# Fitting a nanobody to a DUF1697 protein from Subtercola

The site on this target, a DUF1697 domain-containing protein from Subtercola, mixes valines, leucines and prolines with polar groups across helices, strands and loops. A binder must cover the greasy surface without burying polar atoms unpartnered. All structures and binding effects here are a model's predictions, plausible but unmeasured.

Target sequence: MPQHVYVGLVRGINVGTANQVGMNDFRGVFETLGYTEVKTLLRSGNVVFSAAHPLTAADVAAIEKRFTQVAEFSAHFVILSGADFLEITDENPLLAVATDPSRLVVAYLPATSDARAALTSTSLTIPDPDSVSPDVLAVGPRAVYVWCPNGISKSTVPPSFWRQLGPAYTARNVNTAAKLAALVRARL

Starting nanobody: QVQLVESGGGLVQAGGSLRLSCVVSGSNLEKLSMGWYRQAPGKQRELVAAILSDGGTNYVDSVKGRFTISKDNAKKTVYLQMNSLKPEDTADYFCNLLGLYVSRGAVWGQGTQVTVSS

Numbering is sequential along each chain, without an antibody scheme. Replacements are always in the binder, and each candidate is built on and compared with the incumbent, the best design so far.

## CDR1 and the central contacts

With N28R/L32Y, the predicted verdict is a large impairment. Binder Leu32 rests against target Pro129 and Asp130, while binder Asn28 grazes Asp130. The candidate cannot be placed reliably, so its new contacts are unknown. Arginine could in principle pair with the aspartate, but tyrosine may be too bulky for the leucine's place.

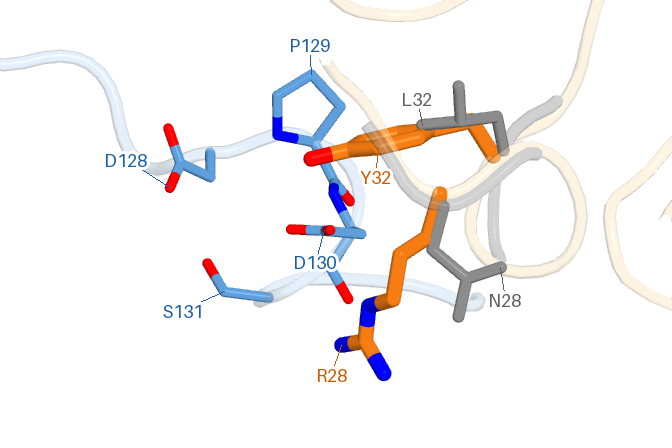
N28R/L32Y overlaid on the incumbent's pose near target Pro129 and Asp130, with old side chains gray, new ones orange and target residues blue. These views use one predicted model apiece and draw its polar contacts as dashes; a bond that most other predictions lack is treated as absent in the text.

S33V/L100Q/Y101F should come out behind the incumbent. Binder Ser33 and Leu100 make only light contact, but Tyr101 hydrogen-bonds to the backbone of target Leu119 and lies against Ile126 and Val139. Phenylalanine lacks the hydroxyl for that bond, a possible cost, though no dependable pose emerges to confirm it.

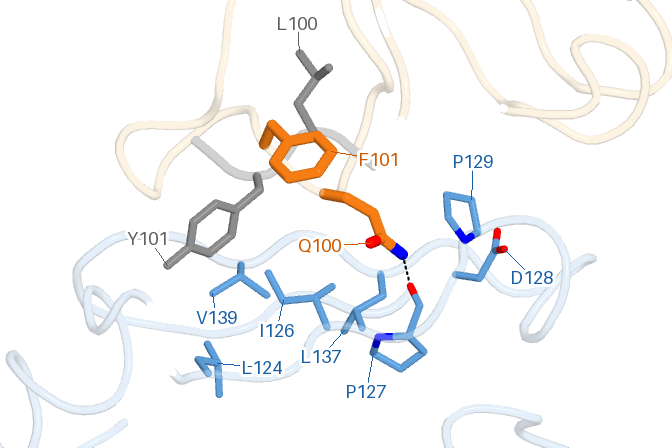
L100Q/Y101F near target Ile126, Leu137 and Val139.

If L52W/L98E/G99A is introduced, binding is predicted to weaken sharply. Binder Leu98 touches target Val97, which Leu52 also brushes, and binder Gly99 skims the target strand from Val136 to Ala138. The new arrangement is uncertain. A charge beside valine, or extra bulk at either other position, could be responsible.

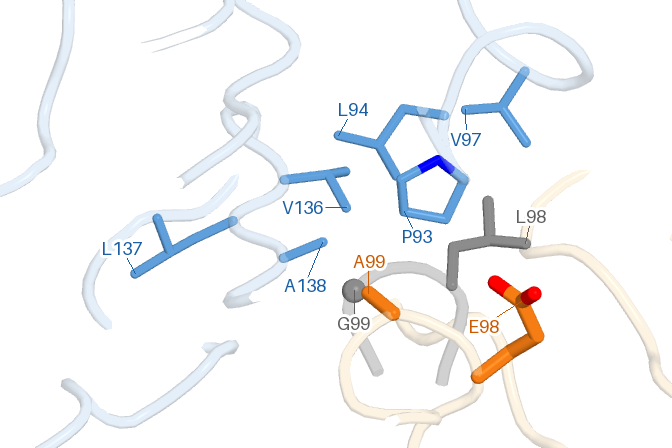
L98E/G99A near target Val97, Val136 and Ala138.

L52Y/N58L/S103H greatly underperforms the incumbent in the model. Binder Asn58 hydrogen-bonds to the backbone of target Ala96 and Val97, and binder Ser103 to that of Leu119. Leucine cannot make such side-chain bonds, and histidine and tyrosine need more room than their predecessors. Without a credible pose, these remain guesses.

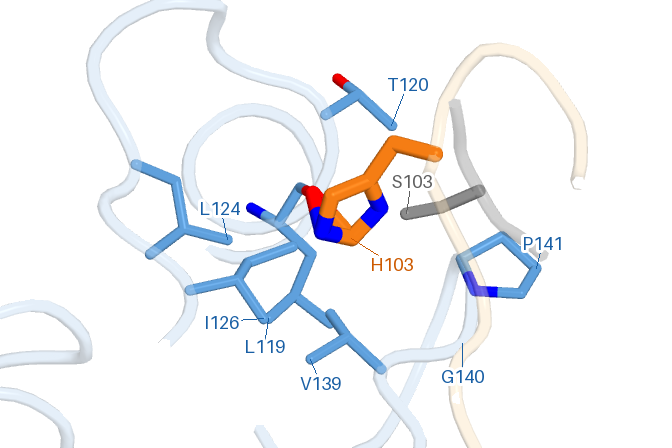
S103H near target Leu119, Gly140 and Pro141.

## CDR3 and its surroundings

Introducing L98F/L100D/R104I lowers predicted affinity substantially. Binder Arg104 donates hydrogen bonds to the backbone of target Thr122 and Leu124, which isoleucine's side chain cannot do. The candidate also enlarges the residue beside target Val97 and brings a charge near Ala138 and Val139. Its placement is too doubtful to separate these effects.

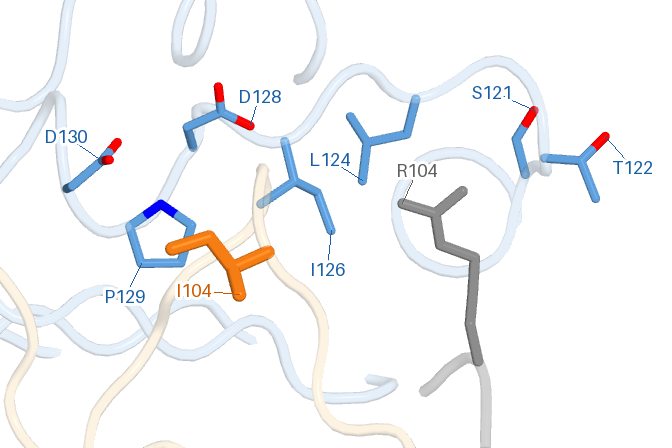
R104I overlaid on the incumbent's pose near target Thr122 and Leu124.

For L100G/V102Y, the computed verdict is improvement. Binder Val102 pairs backbone to backbone with target Val139. Tyr102 instead hydrogen-bonds to the backbone of target Glu91 and leans on Glu91 and Pro93, where a proline ring suits an aromatic partner. Binder Gly100 makes no lasting contact, and Tyr101 loses its hold on target Leu119, Ile126 and Val139.

The new contacts, perhaps helped by glycine's flexibility, apparently outweigh the losses. Both replacements are carried forward.

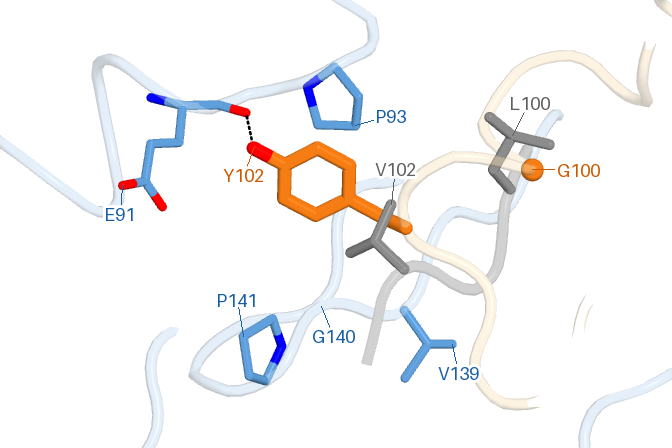
L100G/V102Y near target Glu91, Pro93 and Val139.

R104A/G105N is expected to trail this new incumbent. Binder Arg104 now hydrogen-bonds to the backbone of target Ser121 and Leu124 and lies along Leu124. Alanine merely grazes that region, and Asn105 adds only a faint touch on target Thr122. Binder Asn58 also shifts its backbone bond from target Val97 to Ala96. Losing arginine's reach and donors plausibly explains the decline.

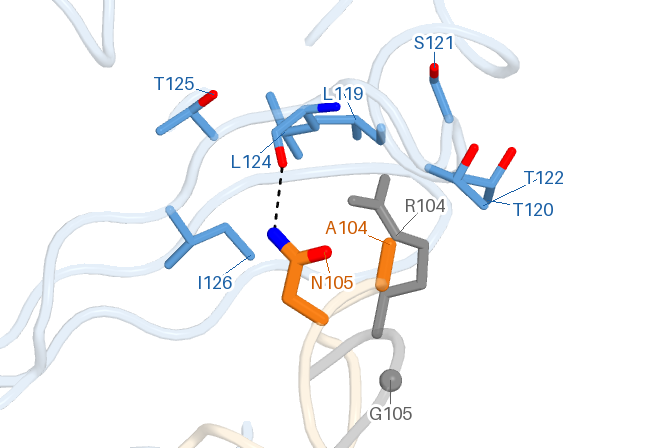
R104A/G105N near target Ser121, Thr122 and Leu124.

With L97F/G99K, modelled binding becomes much weaker. Binder Leu97 sits against target Pro129, and Gly99 lies close to target Leu94 and Ala138. The model finds no trustworthy arrangement. Both replacements add bulk, and lysine brings a charge to nonpolar surroundings, so crowding or poor solvation may contribute.

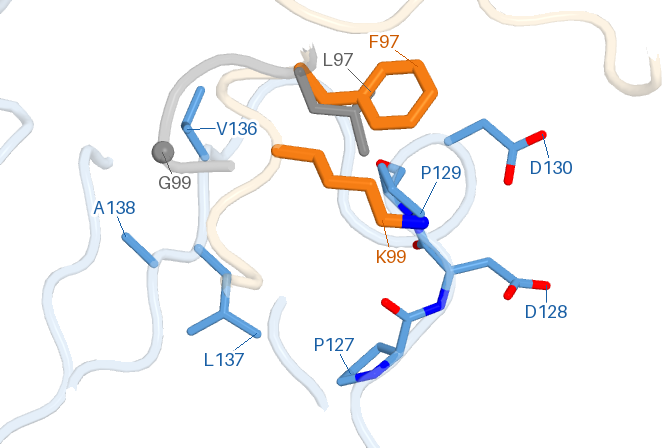
L97F/G99K overlaid on the incumbent's pose near target Pro129 and Ala138.

S103F/R104S falls short of the incumbent in the prediction. Binder Phe103 only brushes target Val139, as serine does, so the ring adds little. Ser104, probably too short, loses arginine's contacts with target Ser121 and Leu124 and finds no steady substitute.

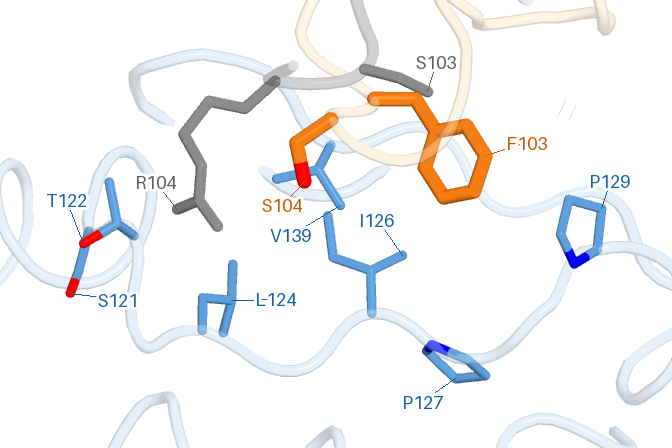
S103F/R104S near target Ser121, Leu124 and Val139.

Introducing S27A/N28A/R104H cuts expected affinity steeply. Alanine removes the hydroxyl through which binder Ser27 bonds to target Asp130, and also trims neighbouring Asn28. Histidine lacks Arg104's reach toward the target backbone. Polar contacts may therefore suffer in separate loops, although the pose is unresolved.

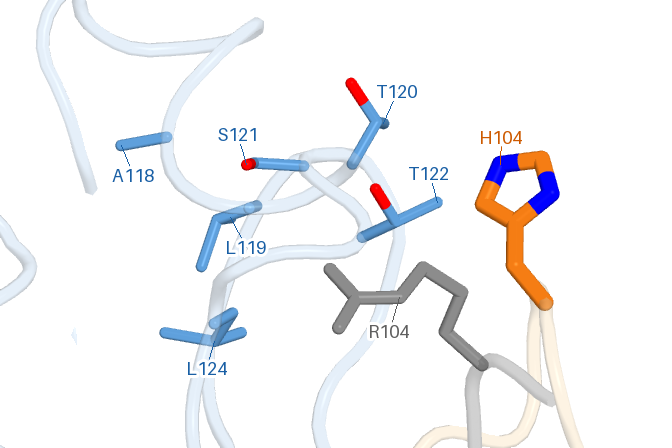
R104H near target Ser121, Thr122 and Leu124.

For Y101R/S103G, the predicted result is an improvement. Binder Tyr101 has no steady partner in the incumbent, whereas Arg101 hydrogen-bonds to the backbone of target Leu119 and Ser121 and rests on Ile126. Arginine suits this spot, with a hydrocarbon stem for the isoleucine and donors for the carbonyls. Gly103 gives up serine's light touch on target Val139.

The rest of the loop changes too. Binder Gly100 now pairs its backbone with target Leu137 and Val139, and Tyr102 with Val139, while Arg104 releases its bonds to Ser121 and Leu124. Arg101 seems to take over that anchoring role, though Gly103 may help the loop settle. This pair joins the incumbent.

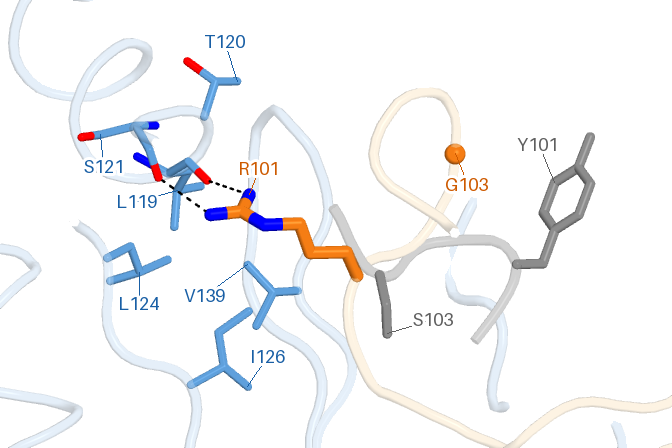
Y101R/S103G near target Leu119, Ser121 and Ile126, with the old binder overlaid on the new pose.

## CDR1 and the edges of CDR3

S27K/L32F/L98S should finish far behind the incumbent. It replaces binder Ser27, bonded to target Asp130, enlarges Leu32 beside target Pro129, and shrinks Leu98, now lightly touching target Val97 and Val136. No reliable pose results. As with the earlier tyrosine, a ring at binder position 32 may fit poorly, but neither is tested alone.

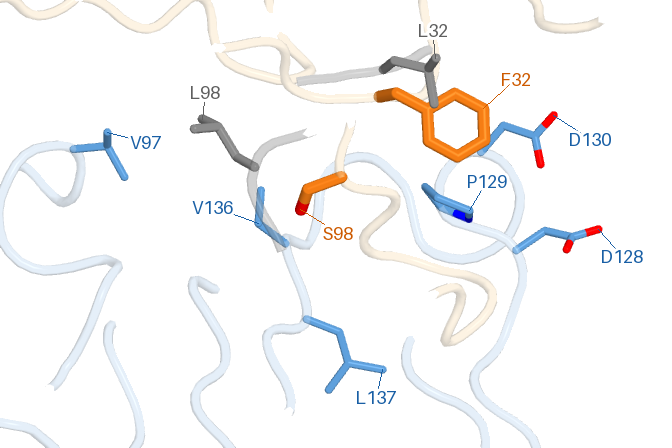
L32F/L98S overlaid on the incumbent's pose near target Val97, Pro129 and Asp130.

With S33A/G105D/A106R, binding is predicted to strengthen greatly. Binder Ala33 grazes target Val136 just as serine does, and positions 105 and 106 have no persistent target contact before or after. The contacts do not explain the gain, though an effect on loop shape is conceivable. All three replacements are kept.

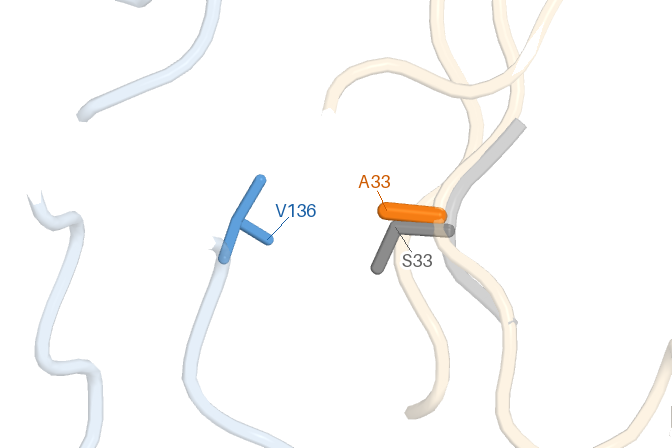
S33A beside target Val136.

## The target strand and its flanks

L32H/L52I/G100L is computed to underperform the incumbent by a wide margin. It puts a polar ring in place of binder Leu32 beside target Pro129, and changes the branching of Leu52 against target Val97. It also restores a side chain where binder Gly100 pairs with target Leu137 and Val139. Any of these could disturb the fit, and the pose is uncertain.

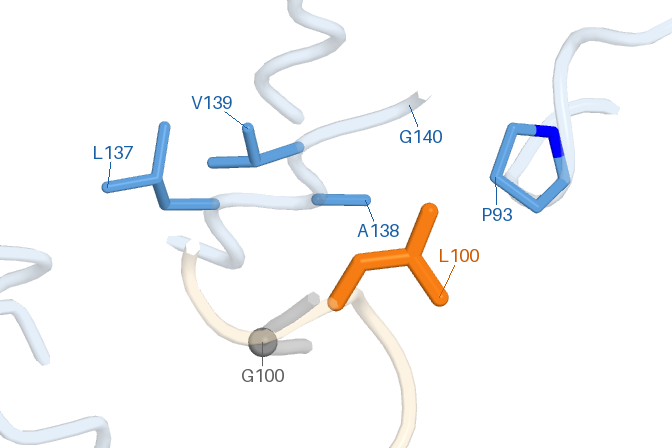
G100L overlaid on the incumbent's pose near target Leu137, Ala138 and Val139.

Introducing G100L/R101P lowers predicted affinity markedly. Binder Leu100 only skims target Ala138 and Val139, without glycine's backbone bonds. Pro101 keeps the contact with target Ile126 but has no donors for Leu119 and Ser121. Binder Leu97 also leaves target Pro129, and Tyr102 leaves Ala138. A bulkier, stiffer loop probably cannot lie as closely along the strand.

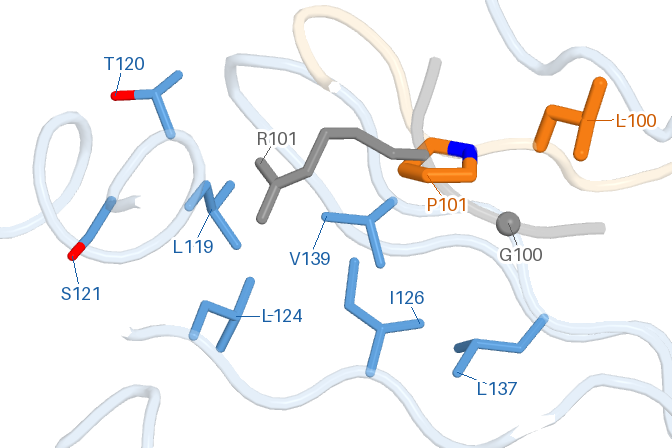
G100L/R101P near target Leu119, Ser121, Leu137 and Val139.

## What this target wants from a binder

The best design carries S33A/L100G/Y101R/V102Y/S103G/G105D/A106R. It is predicted to bind far better than the start, with a confidently modelled interface.

Final sequence: QVQLVESGGGLVQAGGSLRLSCVVSGSNLEKLAMGWYRQAPGKQRELVAAILSDGGTNYVDSVKGRFTISKDNAKKTVYLQMNSLKPEDTADYFCNLLGGRYGRDRVWGQGTQVTVSS

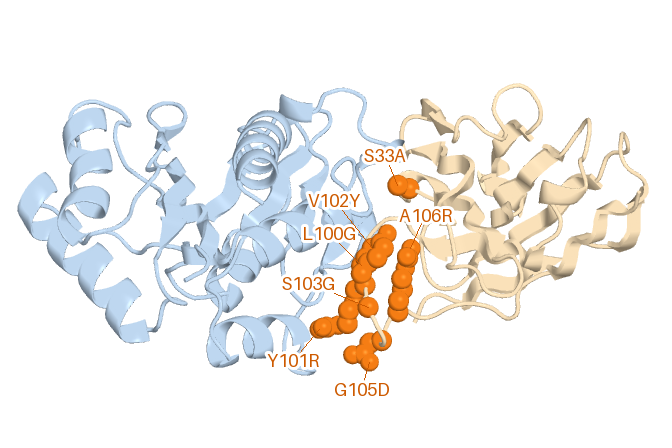
The final complex, with the target pale blue, the binder pale orange and side chains that differ from the start as orange spheres.

The predictions favor a CDR3 that pairs its backbone with target Leu137 and Val139. In the binder, that means glycine at 100, a long hydrogen-bond donor such as Arg101 reaching target Leu119 and Ser121, and an aromatic Tyr102 against target Pro93 and Ala138. Gly103, Ala33, Asp105 and Arg106 accompany gains without a clear role of their own.

Around this core, the predictions favor modest aliphatic side chains: binder Leu32 and Leu97 against target Pro129, and Ala50, Leu52 and Leu98 around target Val97, which Asn58 also touches. Binder Ser53 and the backbone of Lys31 supply hydrogen bonds to target Ser133.

They disfavor rings in place of those leucines, charges at binder positions 98 to 100, added bulk at Gly99 or Gly100, and proline at 101. Replacing binder Arg104 also accompanies losses, though only in tests made before Arg101 arrives. Every candidate combines replacements, so these preferences are inferences from groups of changes.